Editing a nanobody against CutA

The target is the divalent-cation tolerance protein CutA from Insolitispirillum peregrinum: MSRQTETDVQILYCTAADQQQALAIGQSLVDARLAACVNILGPMTSIYRWEDKTETSVEVAFIVKTTTECVDLAISLIKNMHSYELPCIVTVPVSGGCGDFLSWIRQSVAR

The starting nanobody, numbered sequentially along its chain, is: EVQLVESGGGLVQAGGSLRLSCVASGISLKNILLAWYRQPPGNERDWVATILNGLTRLADSVKGRFTVSRDNAKNTLYLQMNSLEPEDTATYYCWDVQNDIWGQGTLVTVSS

The predicted pose of the binder on its target:
């Protein structure tokens, strides 16, 4: 299997305050066809500095599989539904993968 | 009670234009993810356009011919349709994606 150097497929790495928020966001993204799927990875421990203190909290990580054309609207929807003032939403370009799976992602989003 | 009501549909000749409206009551459309879908006769609903705040996307089949916009003062979502073609014939629906509320639809018929 040959790998593409770059594709029009994007992964968003995101966090949510809890499972319920991740589910609500994921459902909205898929229903709006702004994502082909959303994987909720479950609870995690976050360690970060906030206002000069090291903080520890439990959050939920989730992954959004989508296309470049959907990213801006997907980010805006996630921000709109998120409880945090500064939510973690970052993009990771997909360099390649299973062609059939990449095609399924493209077919599953609004185009 | 939240309602979306589409209007502006009708019969138009190919090459013509129509402007569809979707008026909301019971909810503000500001900061709501809104979409236009259409259902051609005998077919499934197809995505046409999406808008959230200042961000818009249009289906490839309508790019350059359609535009989507929102007037917050009138609590109304618009779909401007230019250069209409017979394949644009469909019932057009507006959808509040976040609250899962659909309008009743407005029929657009494009004759050749």
């Amino acid at each position: 299997m040959s790998r593409q150097t770059e594709t029009d497929v994007q992964i968003l790495y995101c966090t949510a305050a809890d499972q319920q928020q991740a589910l609500a966001i994921g459902q909205s993204l898929v229903d709006a066809r702004l994502a082909a799927c959303v994987n909720i990875l479950g609870p995690m421990t976050s360690i970060y500095r906030w206002e000069d203190k090291t903080e520890t909290s439990v959050e939920v990580a989730f992954i959004v599989k989508t296309t470049t054309e959907c990213v801006d609207l997907a980010i805006s929807l996630i921000k709109n539904m998120h409880s945090y003032e500064l939510p973690c939403i970052v993009t990771v370009p997909v360099s390649g993968g299973c062609g059939d799976f990449l095609s399924w992602i493209r077919q599953s989003v609004a185009r | 009670e939240v309602q979306l009501v589409e209007s502006g549909g009708g019969l138009v000749q190919a090459g013509g234009s129509l402007r569809l409206s979707c008026v909301a009551s019971g909810i503000s459309l500001k900061n709501i993810l809104l979409a236009w879908y259409r259902q051609p006769p005998g077919n499934e609903r197809d995505w046409v356009a999406t808008i959230l705040n200042g961000l818009t996307r249009l289906a490839d089949s309508v790019k350059g011919r359609f535009t989507v916009s929102r007037d917050n003062a009138k609590n109304t979502l618009y779909l401007q349709m230019n250069s209409l073609e017979p394949e644009d014939t469909a019932t057009y629906y507006c959808w509040d994606v976040q609250n899962d509320i659909w309008g009743q639809g407005t029929l657009v018929t494009v004759s050749s």

The site is largely helical. It includes the target's Ser28 to Leu34, a stretch from Glu69 to Asn80, and Val109 to Arg111. Every structure and binding outcome here is a computed prediction, and none comes from an experiment. Each step edits the current lead, initially the starting nanobody, and is compared with it.

Step 1. What does Leu55→Tyr in CDR2 do?

Prediction: The variant ranks far worse. Leu55 rests against the target's Asp72 and Leu73, whereas the tyrosine version cannot be placed reliably. A rigid ring may fit this helix surface less well than a compact aliphatic chain.

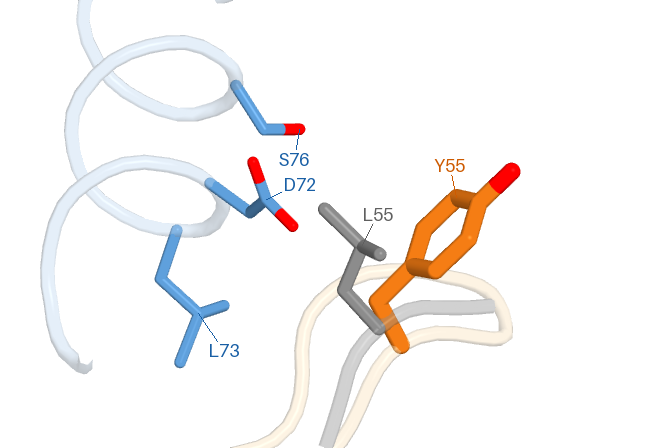
Leu55→Tyr overlaid on the earlier pose near target Asp72, Leu73 and Ser76, with the old side chain gray, the new one orange and target residues blue. Only one of the repeated predictions is pictured each time, with dashes for its possible hydrogen bonds; the text goes by what most predictions agree on, which may be fewer bonds.

Step 2. How does Leu52→Lys in CDR2 fare?

Prediction: It is predicted to bind far worse, with no dependable pose. Leu52 covers the target's Ser76 and Leu77, so lysine probably brings an unpaired charge onto a partly hydrophobic patch.

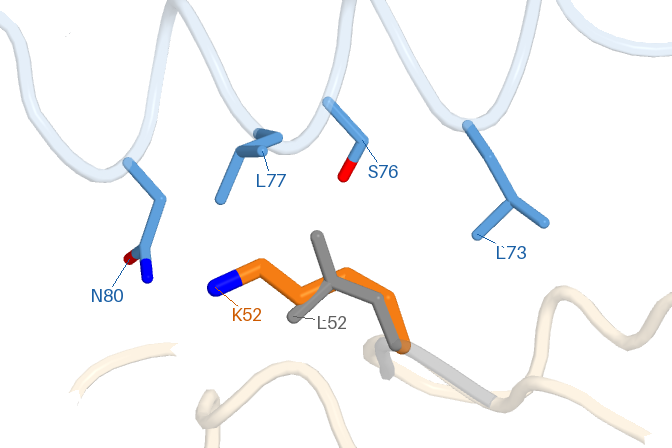
Leu52→Lys overlaid on the earlier pose near target Ser76 and Leu77.

Step 3. What follows from Leu33→Trp in CDR1 with Val97→Leu in CDR3?

Prediction: The pair ranks far worse, and its placement is uncertain. The binder's Leu33 lies against the target's Leu77, and Val97 against the target's Ala32. Both replacements are larger, so crowding is plausible, though this step cannot separate their effects.

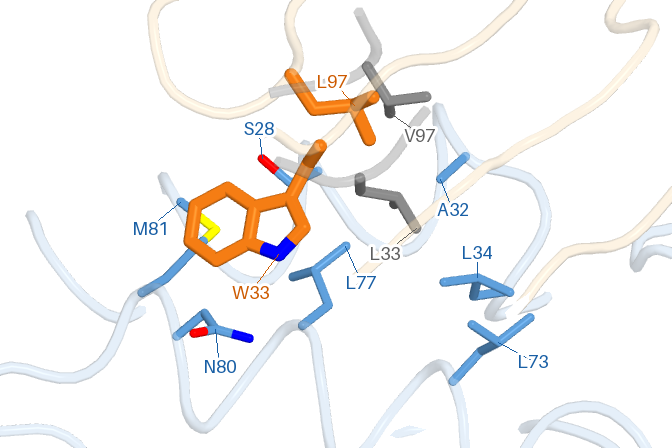
Leu33→Trp and Val97→Leu near target Ala32 and Leu77.

Step 4. What about Leu55→Phe and Ala59→Tyr, both in CDR2?

Prediction: Together they rank far worse and yield no trustworthy pose. Ala59 only grazes the target's Arg111, while Leu55 sits on its Asp72 and Leu73. The result echoes the ring in step 1, but Tyr59 may contribute.

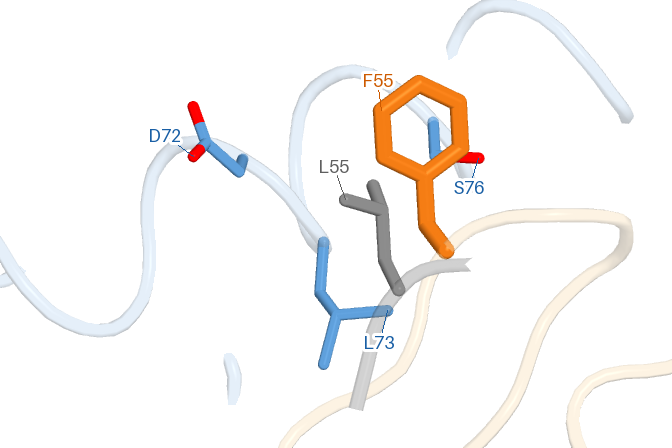
Leu55→Phe near target Asp72, Leu73 and Ser76.

Step 5. How do Thr56→Ile and Ala59→Glu in CDR2 compare with the current lead?

Prediction: The design ranks far worse, without a settled pose. The original residues merely brush the target's Leu73 and Arg111, respectively, so the contacts do not explain this.

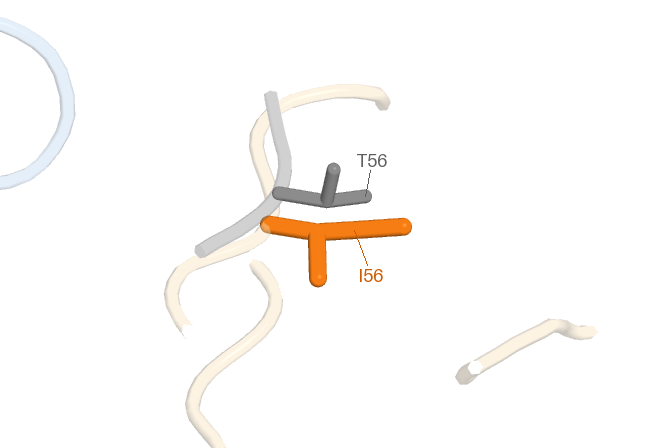
Thr56→Ile, with no target residue close enough to draw.

Step 6. What happens with Leu33→Tyr in CDR1 and Arg57→Lys in CDR2?

Prediction: Far worse binding is predicted, and no clear pose emerges. Arg57 forms a salt bridge with the target's Glu69 and hydrogen bonds to the backbone of Glu69 and Ala110. Lysine keeps the charge but lacks arginine's broad spread of donors. Tyrosine could also disturb packing on the target's Leu77.

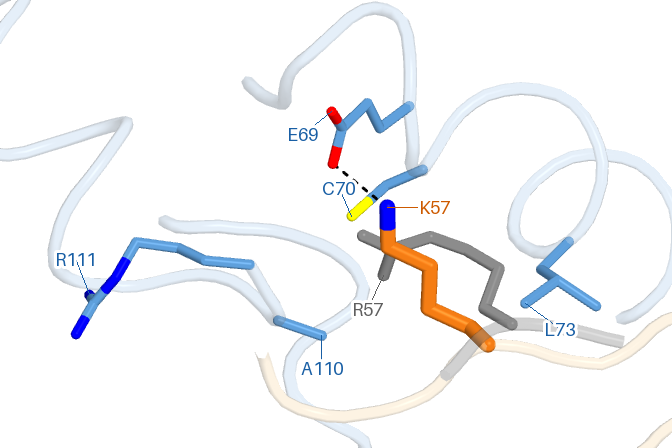
Arg57→Lys near target Glu69, Cys70, Leu73 and Ala110.

Step 7. What is the effect of Thr50→Gln and Asn53→Asp in CDR2?

Prediction: This pair ranks better and becomes the current lead. Thr50 packs only on the target's Leu73; the longer glutamine also reaches its Leu34 and hydrogen bonds to its Ala32 backbone. Asn53 skims the target's Ser76, whereas aspartate bonds to its Asn80. Either new bond may help, although Arg57 stops packing against the target's Glu69.

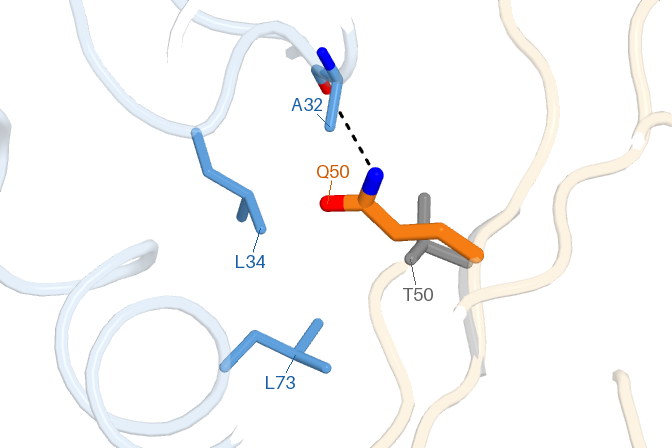
Thr50→Gln near target Ala32, Leu34 and Leu73.

Step 8. How do Leu33→Gly in CDR1 and Gln98→Phe in CDR3 fare?

Prediction: They rank far worse, leaving the binding position unresolved. Both original side chains touch the target's Leu77. Glycine removes one and phenylalanine makes the other bulky and nonpolar; either could spoil the fit.

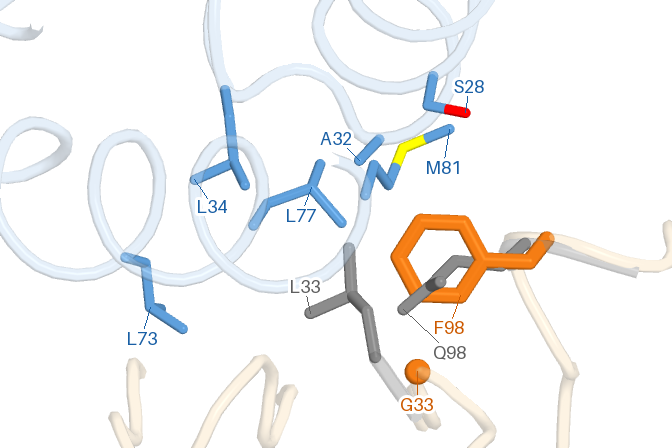
Leu33→Gly and Gln98→Phe overlaid on the earlier pose around target Leu77.

Step 9. What does Val97→Leu in CDR3 do alone?

Prediction: It ranks about the same and is not kept. Leucine retains valine's contact with the target's Ala32 and adds its Asp31, so there appears to be room. This makes Trp33 the likelier problem in step 3.

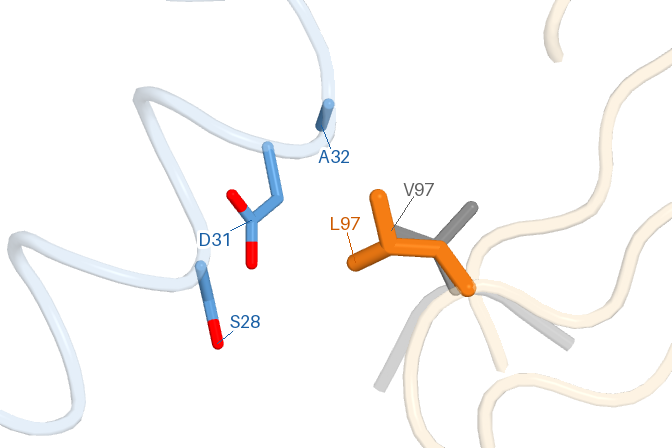
Val97→Leu near target Ser28, Asp31 and Ala32.

Step 10. What comes of Gln50→Ile and Asp53→Ser in CDR2?

Prediction: The variant is predicted to bind far worse and has no reliable pose. Isoleucine cannot make glutamine's bond to the target's Ala32 backbone, and serine may fall short of its Asn80. Lost bonds are an incomplete explanation, since the starting design manages without them.

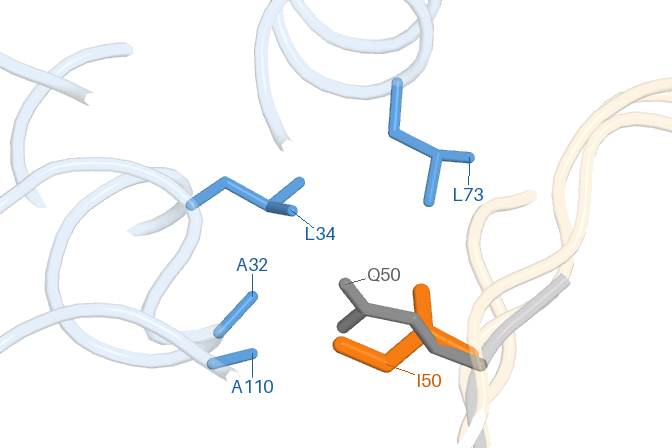
Gln50→Ile near target Ala32, Leu34 and Leu73.

Step 11. And Leu33→Ile in CDR1 with Asp53→Leu in CDR2?

Prediction: This combination ranks far worse, with its placement in doubt. Isoleucine changes the shape facing the target's Leu77, and leucine cannot replace aspartate's hydrogen bond to its Asn80. Either might be responsible.

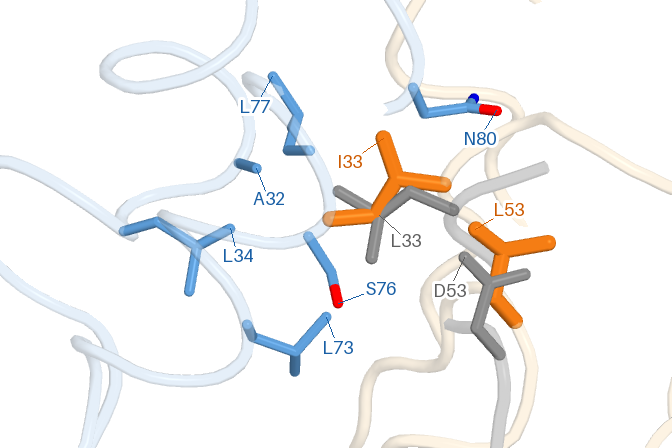
Leu33→Ile and Asp53→Leu near target Leu77 and Asn80.

Step 12. What do Leu55→Arg and Arg57→Lys in CDR2 do?

Prediction: They rank far worse, and no convincing complex forms. Arg55 could in principle pair with the target's Asp72, but may cover its Leu73 poorly. Lys57 again puts the bonds to the target's Glu69 and Ala110 backbone at risk.

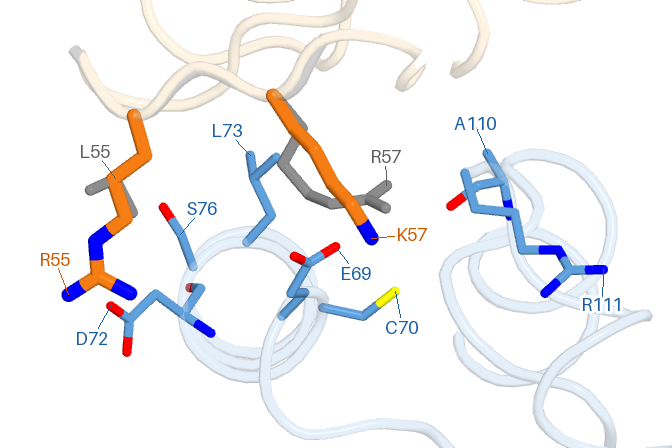
Leu55→Arg and Arg57→Lys overlaid on the earlier pose near target Glu69, Asp72 and Leu73.

Step 13. How do Ile32→Gln in CDR1 and Ala59→Glu in CDR2 fare?

Prediction: The design is predicted to bind better and takes over as the current lead. Neither new residue touches the target steadily, and Ala59's slight contact with its Arg111 disappears. Meanwhile, Arg57 moves its backbone bonds from the target's Glu69 and Ala110 to Arg33 and Val109, and packs on Glu69 again. The benefit may be indirect and cannot be assigned to either edit. Glu59's acceptance here casts suspicion on Ile56 in step 5.

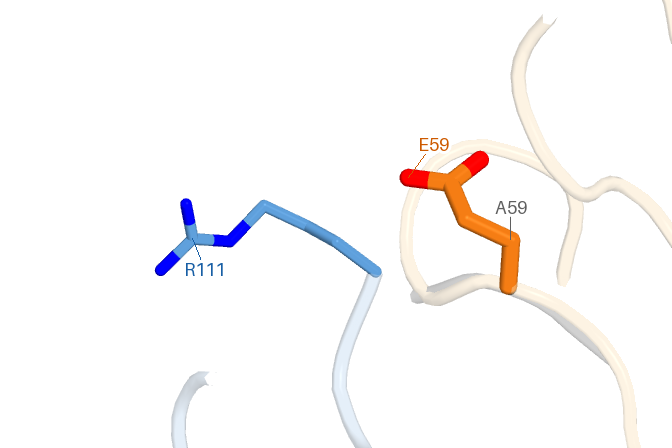
Ala59→Glu near target Arg111.

Step 14. What follows from Leu52→Phe and Leu55→Arg in CDR2?

Prediction: The ranking is far worse, with no dependable pose. These leucines together cover the target's Asp72, Leu73, Ser76 and Leu77. A ring at one position or a charge at the other could disrupt that packing.

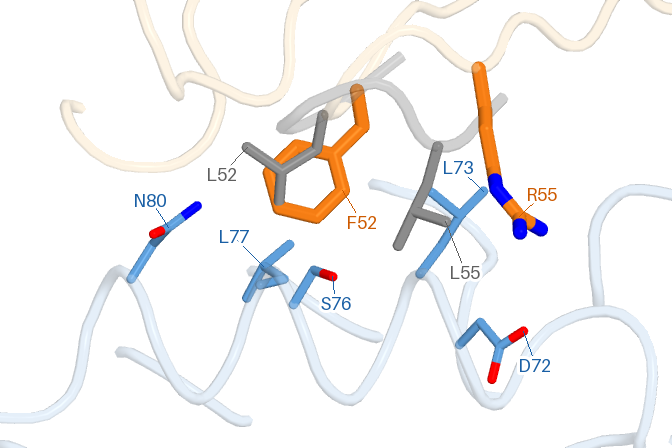
Leu52→Phe and Leu55→Arg near target Asp72, Leu73, Ser76 and Leu77.

Step 15. What about Leu52→Met and Asp53→Met in CDR2?

Prediction: Binding is predicted to be about the same, so the current lead stays. Flexible, nonpolar Met52 preserves packing on the target's Ser76 and Leu77 and extends to its Asn80, which Gln98 now hydrogen bonds to. Asp53 bonds to the target's Ser76 in the current lead, but Met53 hardly reaches it. Gains and losses may cancel.

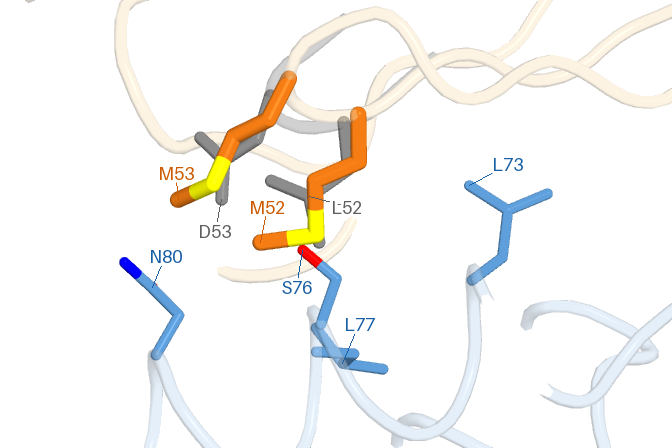
Leu52→Met and Asp53→Met near target Ser76, Leu77 and Asn80.

Step 16. What does Val97→Leu in CDR3 do in the present background?

Prediction: It ranks better and is carried forward. Where valine meets only the target's Ala32, leucine spans its Ser28, Ala32 and Leu77. The binder's Leu33 also gains contact with that alanine, while Gln98 leaves Leu77. The edit is neutral in step 9, so its value seems to depend on the changes from step 13.

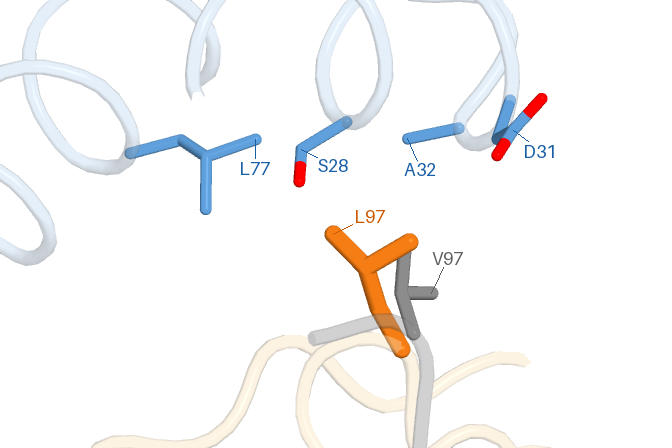
Val97→Leu near target Ser28, Ala32 and Leu77.

Step 17. How does Gln50→Arg in CDR2 fare?

Prediction: It ranks far worse and cannot be placed with confidence. Gln50 bonds to the target's Ala32 backbone. Arginine can donate hydrogen bonds too, but its length and charge probably suit this leucine-flanked spot poorly.

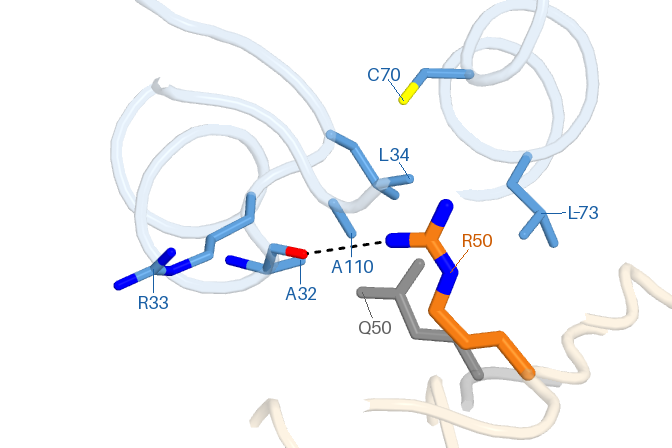
Gln50→Arg near target Ala32, Leu34 and Leu73.

Step 18. What does Leu33→Ile in CDR1 do alone?

Prediction: It is predicted to bind far worse. Like leucine, isoleucine touches the target's Ala32 and Leu77, but the surroundings shift. The binder's Asn31 loses its backbone bond to Asn80, Trp47 leaves Arg111, and Leu97 leaves Leu77, despite gains elsewhere such as an Asp53 bond to Asn80. Branching nearer the backbone may unsettle the fit.

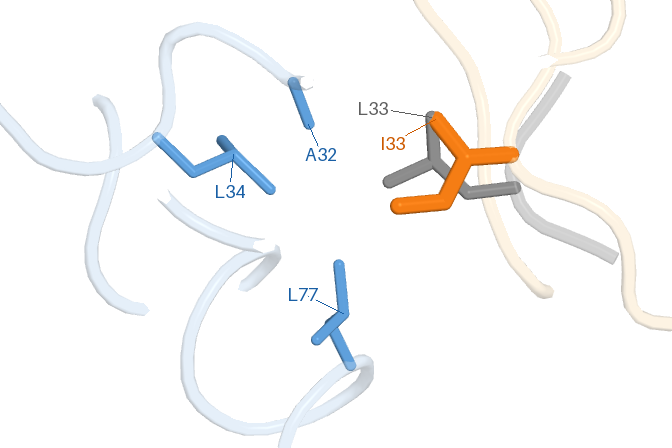
Leu33→Ile near target Ala32, Leu34 and Leu77.

The best design comes from step 16 and carries Ile32→Gln, Thr50→Gln, Asn53→Asp, Ala59→Glu and Val97→Leu. It ranks far better than the start, with a moderately confident predicted interface.

Its sequence is: EVQLVESGGGLVQAGGSLRLSCVASGISLKNQLLAWYRQPPGNERDWVAQILDGLTRLEDSVKGRFTVSRDNAKNTLYLQMNSLEPEDTATYYCWDLQNDIWGQGTLVTVSS

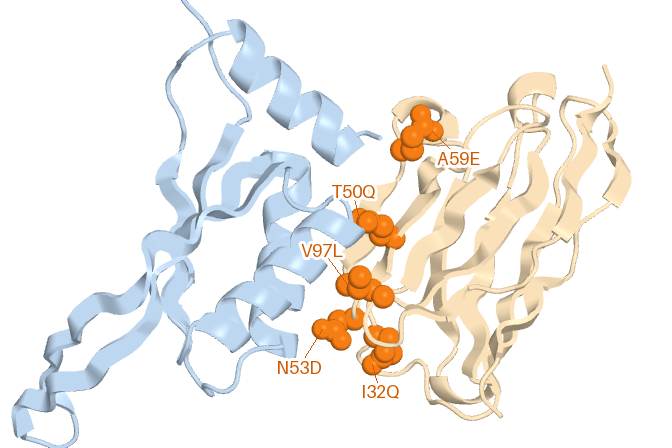
The final complex, with the target pale blue, the binder pale orange and the changed side chains as orange spheres.

The predictions favor aliphatic side chains over the target's Ala32, Leu73 and Leu77: leucine at binder positions 33, 55 and 97, and leucine or possibly methionine at 52. Around this core they favor polar partners, with Gln50 and Arg57 bonding to target backbone, and the binder's Gln98 and Asn31 backbone meeting the target's Asn80. Asp53 bonds to the target's Ser76 but appears replaceable. In the framework, Trp47 packs on the target's Arg33, Ala110 and Arg111, while Asp46 and Lys63 form salt bridges with its Arg33 and Glu69, respectively; none of these is tested by an edit.

Single edits argue against isoleucine at binder position 33, arginine at 50, lysine at 52 and tyrosine at 55. Paired edits suggest, less firmly, avoiding rings at 33 and 52, arginine at 55 and lysine at 57. On this surface, the predictions favor matching shape closely, with extra reach at the few positions that have room for it.